Tuning a nanobody against a Mesorhizobium HTH OST-type domain

An arginine reaches out from a helix of the target, an HTH OST-type domain-containing protein from Mesorhizobium sp., with its charged tip on a long stem that can also serve as a packing surface. Nearby loops carry further arginines and lysines. Every structure and binding effect described here was predicted by computer, and none was measured.

Target sequence, possibly one domain of the protein: MGFRSQPLPWRSSLTSPRPLQEAASLLRRAIAHAAIRDGWALIGEVELQLVRIGPDFDPRGYGVDSLLELVRRTRKFDVDLRDDTGPRLRLKRKASKQSGSADN

Starting nanobody: QVQLVETGGGLVQPGGSLKLSCAASGSISSNFDVGWYRQAPGKQRELVATMFSDGLTFSEDSVKGRFTISRDNAKNTVYLQMNSLKPEDTAVYYCNADTFGEDNEEYWGQGTQVTVSS

Numbering runs sequentially along each chain, without an antibody scheme. All swaps were in the nanobody, mostly in groups, within its binding loops CDR1, CDR2 and CDR3. The starting design, which had no reliable docked position, served as the first running best.

The Leu56Ser + Thr99Val variant's affinity was estimated to be lower than that of the running best. It traded a greasy CDR2 side chain for a small polar one and removed a hydroxyl from CDR3. Neither design docked convincingly, so contacts could not explain the loss.

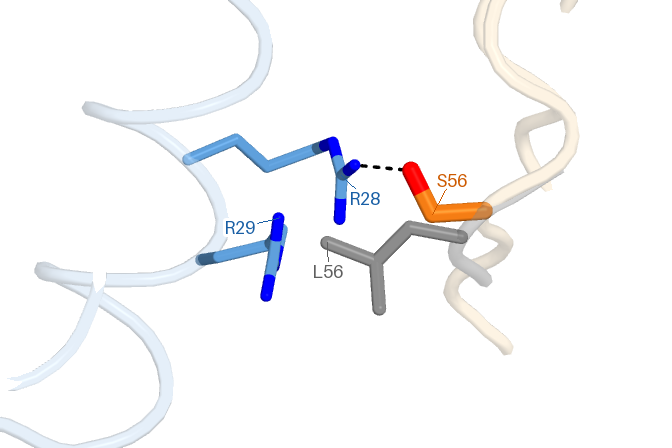
Leu56Ser near target Arg28 and Arg29, with the old side chain gray, the new one orange and target residues blue. Only one of the repeated predictions is pictured each time, with dashes for its possible hydrogen bonds; the text goes by what most predictions agree on, which may be fewer bonds.

In the Asp33Tyr + Asn96Asp variant, the predicted interaction was weakened. The swaps took a negative charge from CDR1 and added one to CDR3, leaving the net charge unchanged. The binder's placement remained uncertain.

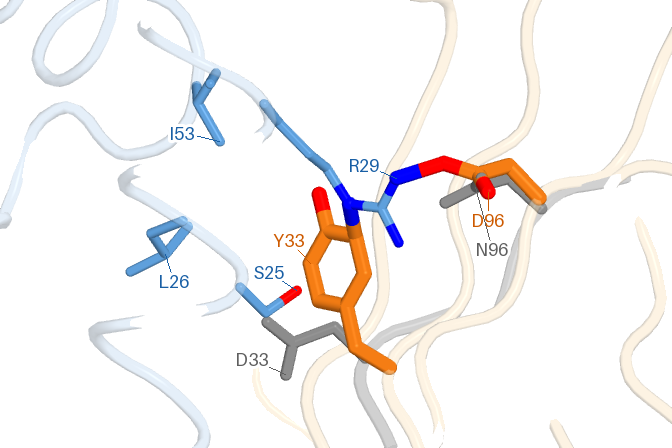
Asp33Tyr + Asn96Asp near target Ser25, Leu26, Arg29 and Ile53, with the old binder laid onto the new pose.

Next came Asn31Thr + Phe100Gln, predicted to reduce binding. CDR1 kept a small polar residue, while CDR3 exchanged an aromatic ring for a flexible amide. There was no dependable pose from which to read a cause.

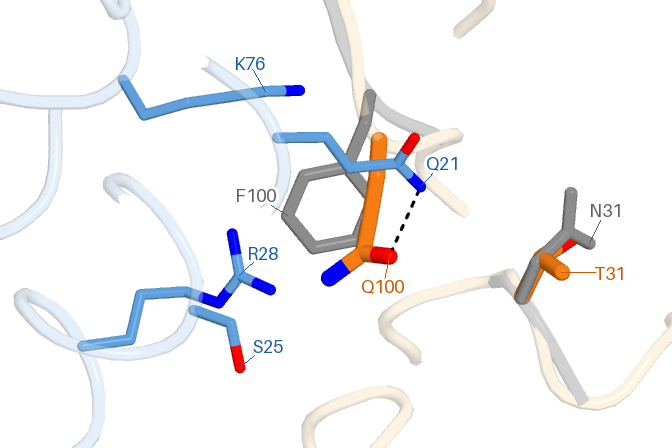
Phe100Gln + Asn31Thr near target Gln21, Ser25, Arg28 and Lys76, with the old binder laid onto the new pose.

Set against the running best, Asp33Trp + Asp54His was computed to be the inferior binder. Rings replaced acids in CDR1 and CDR2. Losing negative charge might matter beside so many basic residues, but the docking was too uncertain to show it.

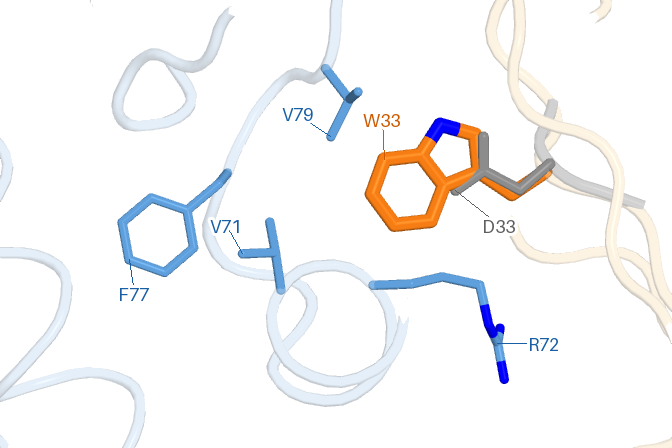
Asp33Trp near target Val71, Arg72, Phe77 and Val79, with the old binder laid onto the new pose.

Predicted binding with Asp33Trp + Asn104Asp worsened. This time a new acid in CDR3 offset the charge lost from CDR1, yet the variant still found no settled position.

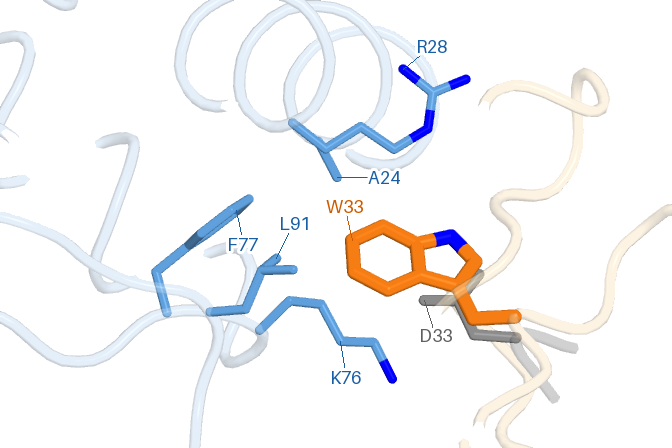
Asp33Trp near target Ala24, Arg28, Lys76, Phe77 and Leu91.

The Asn96Tyr + Asn104Arg variant's estimated affinity fell below that of the running best. Two small CDR3 amides became a bulky ring and a positive charge. Repulsion from the basic surface was conceivable, though no reliable pose supported it.

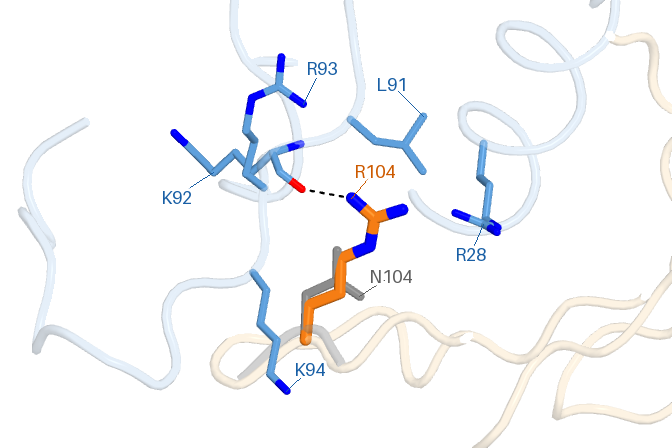
Asn104Arg near target Arg28, Leu91, Lys92, Arg93 and Lys94, with the old binder laid onto the new pose.

In Phe58Trp + Asp98Tyr, the modelled interaction was weakened. CDR2 received a larger ring and CDR3 lost an acid to another ring. The added aromatic surface produced no trustworthy interface.

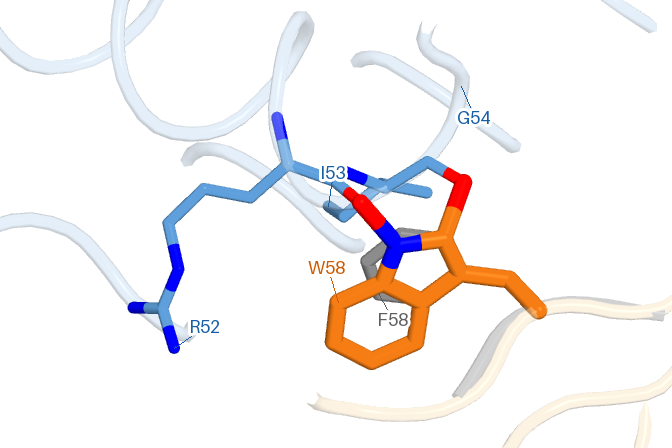
Phe58Trp near target Arg52, Ile53 and Gly54, with the old binder laid onto the new pose.

For Asp33Gly + Phe52Met, the prediction was reduced binding. The swaps removed a CDR1 side chain and put a flexible one in place of a CDR2 ring. Again there were no dependable contacts to interpret.

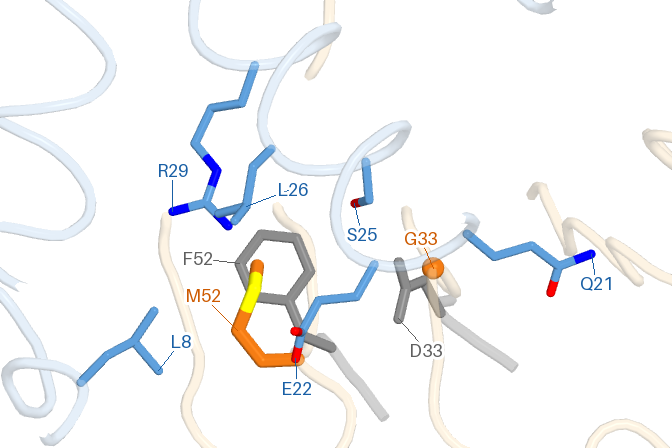
Phe52Met + Asp33Gly near target Gln21, Glu22, Ser25, Leu26 and Arg29, with the old binder laid onto the new pose.

Phe100Met + Gly101Gln was compared with the running best, and its predicted binding proved inferior. Replacing glycine can restrict how a loop such as CDR3 bends, but the docking stayed unresolved. The starting design remained the running best.

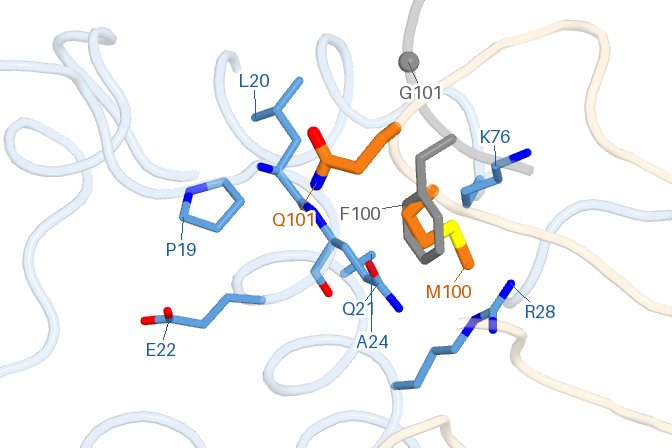
Phe100Met + Gly101Gln near target Leu20, Gln21, Ala24, Arg28 and Lys76.

Predicted binding with Asp98Glu + Phe100Tyr improved, and a credible pose emerged. In CDR3, Glu98 formed a salt bridge, a pairing of opposite charges, with target Lys76, as well as a hydrogen bond involving the backbone. Tyr100 lay against target Leu20, Gln21, Ala24 and Lys76 and hydrogen-bonded to target Arg28.

Both swaps were chemically small. Glutamate reaches one carbon farther than aspartate, and tyrosine adds a hydroxyl to phenylalanine. Either could have helped anchor the loop, and both were carried forward in the new running best.

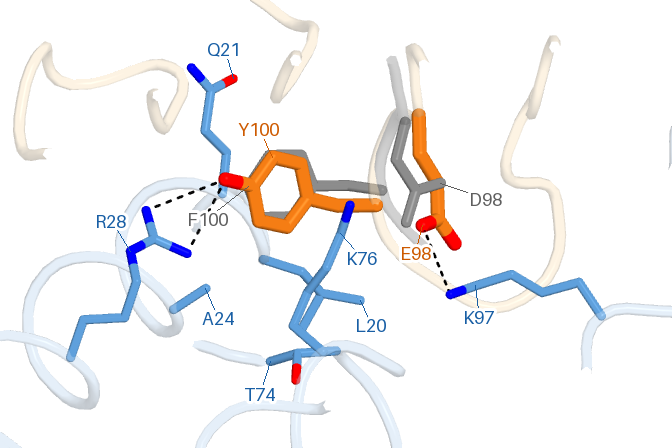
Phe100Tyr + Asp98Glu near target Leu20, Gln21, Ala24, Arg28 and Lys76.

The Phe52Tyr + Leu56Phe variant's affinity was estimated to be higher than that of the running best. In CDR2, Phe52 had rested on target Arg28 and Leu91, whereas Tyr52 kept only Arg28. Leu56 had touched target Arg29, and Phe56 lay against Arg28 instead. Elsewhere, binder Phe58 gained packing on target Arg93, while binder Asp33 lost a salt bridge to target Arg28.

Aromatic rings suit arginine because they can cover its stem or stack on its flat, charged tip. Gathering rings around it may have outweighed the lost salt bridge. Both swaps were kept.

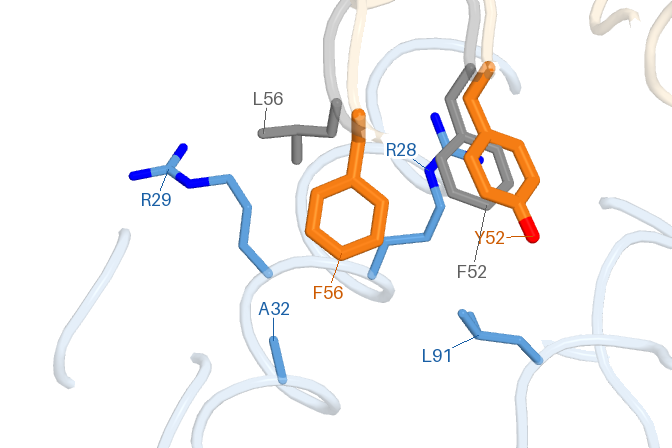
Phe52Tyr + Leu56Phe near target Arg28, Arg29, Ala32 and Leu91.

In the Val34Gly + Phe58Tyr + Tyr100Asn variant, the predicted interaction was strengthened, and the pose shifted. CDR1 position 34 made no steady contact before or after, so any effect there was probably indirect. Phe58 had packed against target Leu91 and Arg93; Tyr58 stayed on the leucine and hydrogen-bonded to the arginine. The smaller Asn100 gave up the tyrosine's contacts with target Ala24 and Arg28, stayed against Gln21, and hydrogen-bonded to Lys76 where the ring had packed.

In the nanobody's framework, Tyr37 and Arg45 left target Ala95, and Leu47 lost a backbone hydrogen bond with target Arg93. In exchange, binder Tyr37 settled against target Lys94 and bonded to its backbone, while binder Asn96 also hydrogen-bonded to that lysine. The gain may have come from this reseating as a whole. All three swaps entered the running best.

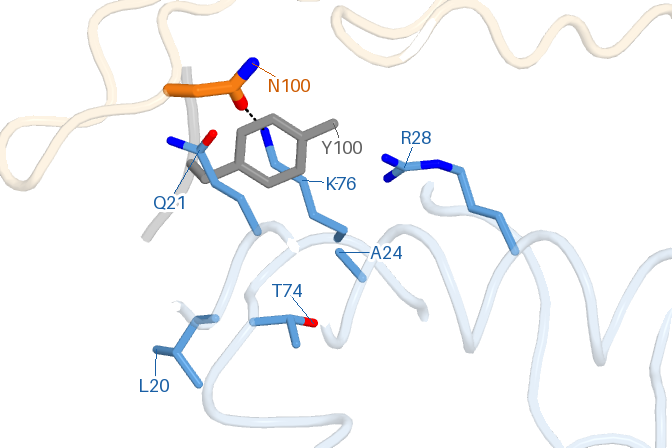
Tyr100Asn near target Leu20, Gln21, Ala24, Arg28 and Lys76.

Next came Asn31Gly + Tyr58Arg + Glu98Tyr, predicted to reduce binding sharply. No reliable pose survived. Asn31 had only grazed target Gln21, but Glu98 had formed salt bridges with target Lys76 and Lys94, which tyrosine cannot do. Arg58 also put a positive charge where the ring had met target Leu91 and Arg93. Lost attraction and added repulsion were both plausible causes.

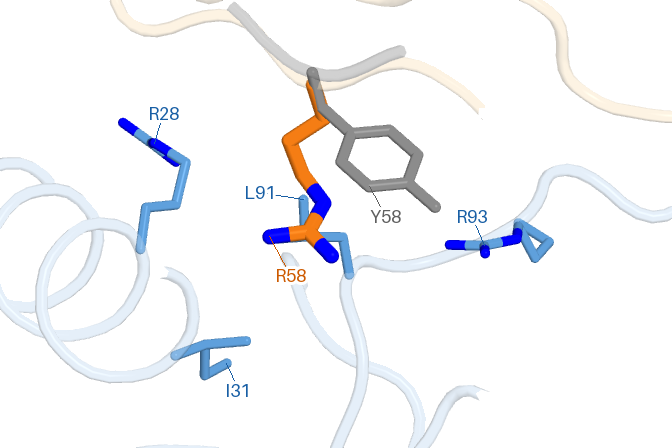
Tyr58Arg near target Arg28, Ile31, Leu91 and Arg93, with the variant laid onto the earlier design's pose.

Set against the running best, Asp33Trp + Asp54Asn + Asn96Phe was computed to bind far more weakly, and its placement became uncertain. Asp33 had paired with target Lys76, Asp54 had paired with target Arg28 and hydrogen-bonded to Ser25, and Asn96 had bonded to target Lys94. The swaps removed the acids and put bulky rings at polar positions, probably undoing several attachments at once.

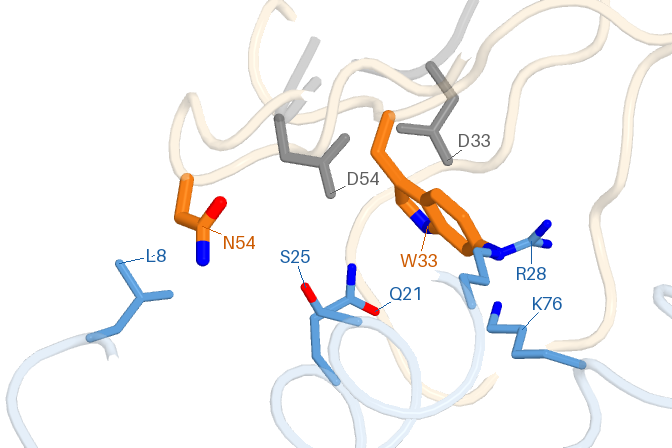
Asp33Trp + Asp54Asn near target Gln21, Ser25, Arg28 and Lys76.

Predicted binding with Tyr52Phe + Glu98Asp + Asp103Gly worsened greatly, and the docking lost its definition. In the running best, Tyr52 lay against target Arg28 and Leu91, while Asp103 in CDR3 had no steady partner. Asp98 kept its charge but may have been too short to reach target Lys76 and Lys94. The missing hydroxyl at 52 or the lost acid at 103 could also have contributed.

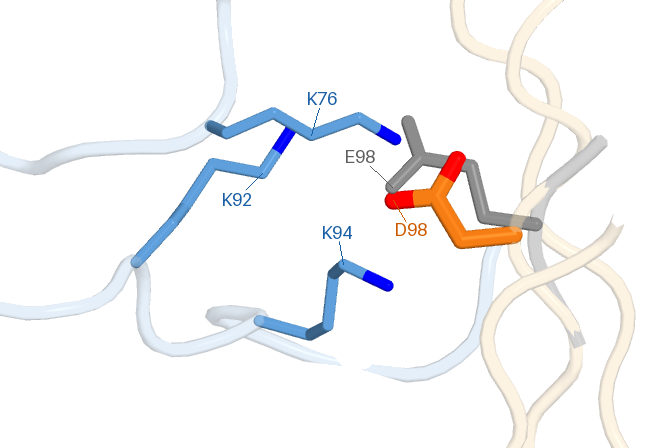
Glu98Asp near target Lys76, Lys92 and Lys94, with the variant laid onto the earlier design's pose.

The Tyr52Phe + Tyr58Phe + Asn104Ile variant's affinity was estimated to be far below that of the running best. Here the contacts remained readable. Phe52 still packed on target Arg28 and Leu91, and Phe58 kept Leu91 but lost the hydrogen bond to Arg93. Asn104 had merely brushed target Arg75 and Lys76, whereas Ile104 rested on Arg75. Binder Trp108 lost its packing on target Ser96. The hydroxyls may have mattered, though these modest changes did not fully explain so large a drop.

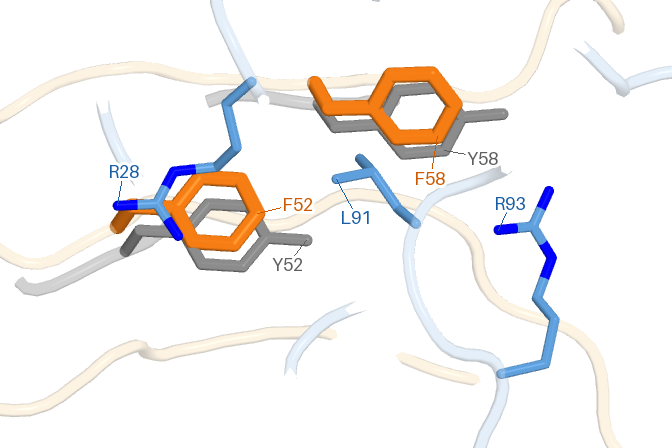
Tyr52Phe + Tyr58Phe near target Arg28, Leu91 and Arg93.

In Asn31Thr + Asp54Tyr + Asn100Gln, the modelled interaction was greatly weakened, leaving no dependable pose. Asn31 had offered little direct contact. Tyr54, however, could not reproduce the aspartate's salt bridge to target Arg28, and the longer Gln100 may have misplaced the amide that had bonded to target Lys76.

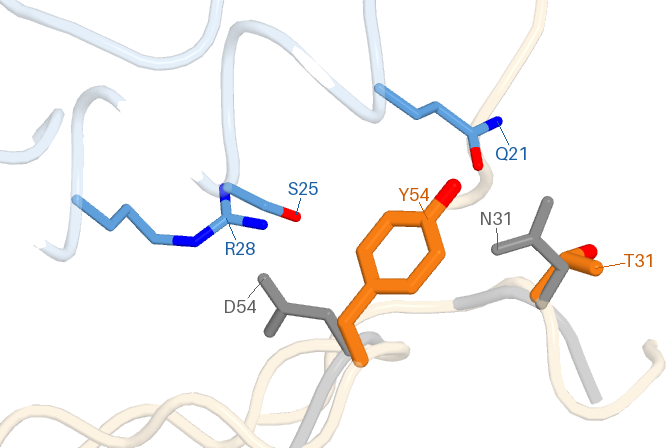
Asp54Tyr + Asn31Thr near target Gln21, Ser25 and Arg28, with the variant laid onto the earlier design's pose.

For Tyr52Phe + Phe56Glu + Asn104Ser, the prediction was much reduced binding, without a settled position. Phe56 had covered target Arg28 and Ala32. An acid might seem a natural partner for arginine, but glutamate offers far less nonpolar surface and would have added charge close to binder Asp54. The lost hydroxyl at 52 and the smaller side chain at 104 kept that explanation tentative.

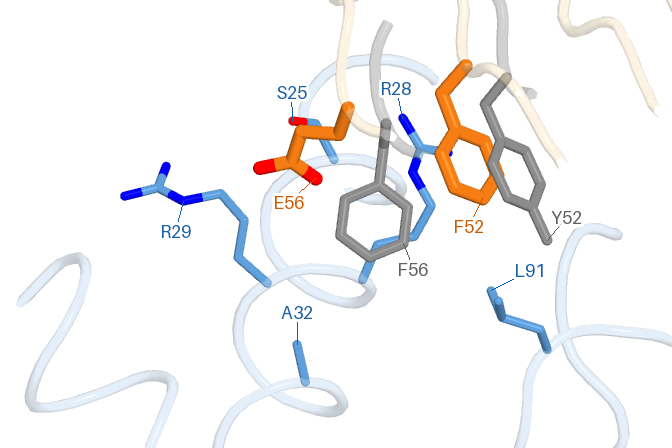
Phe56Glu + Tyr52Phe near target Ser25, Arg28, Arg29, Ala32 and Leu91.

Compared with the running best, Tyr52Thr + Asp54Thr + Phe56Tyr was predicted to be a far inferior binder, with no reliable docking. All three original CDR2 side chains had contacted target Arg28. The threonines supplied neither a ring nor a charge, and keeping an aromatic at 56 was apparently not enough.

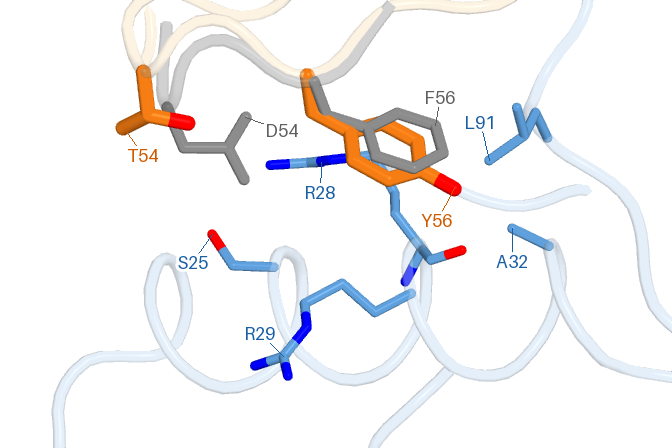
Phe56Tyr + Asp54Thr near target Ser25, Arg28, Arg29, Ala32 and Leu91, with the variant laid onto the earlier design's pose.

The best design overall therefore carried Val34Gly + Phe52Tyr + Leu56Phe + Phe58Tyr + Asp98Glu + Phe100Asn. It was predicted to bind far better than the start, with moderate confidence in its interface.

Final nanobody: QVQLVETGGGLVQPGGSLKLSCAASGSISSNFDGGWYRQAPGKQRELVATMYSDGFTYSEDSVKGRFTISRDNAKNTVYLQMNSLKPEDTAVYYCNAETNGEDNEEYWGQGTQVTVSS

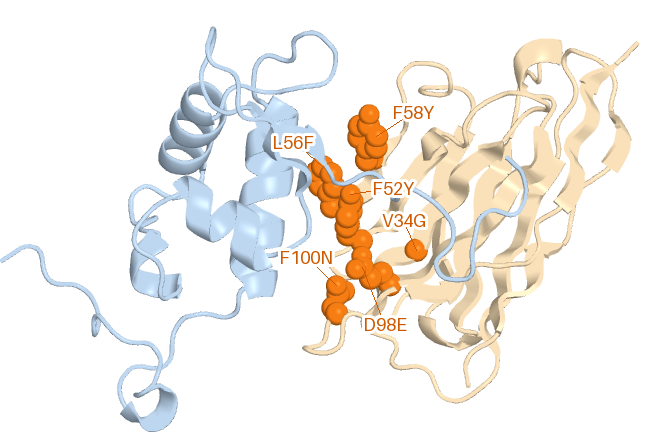
The whole final complex, with the target pale blue, the binder pale orange and side chains that differ from the start as orange spheres.

For this target, the predictions favored rings and acids placed around basic side chains. In CDR2, Tyr52 and Phe56 packed on target Arg28 while Asp54 paired with its charge, and Tyr58 combined a ring for target Leu91 with a hydrogen bond to Arg93. Target Lys76 was met by binder Asp33, Glu98 and the short amide of Asn100, and target Lys94 by binder Glu98 and Asn96. The framework helped too, with Leu47 and Glu60 at target Arg93, Tyr37 and Trp108 at Lys94, and Arg45 and Trp108 at Ser96.

The predictions disfavored variants that removed the acids at binder positions 33, 54 or 98, shortened Glu98, put bulky rings at 96, placed charges at 56 or 58, or stripped the hydroxyls from Tyr52 and Tyr58. Because the swaps always came in groups, each preference remains an inference. Taken together, the models favored acids that could reach the target's charges and aromatic rings that could lie against its arginine and leucine.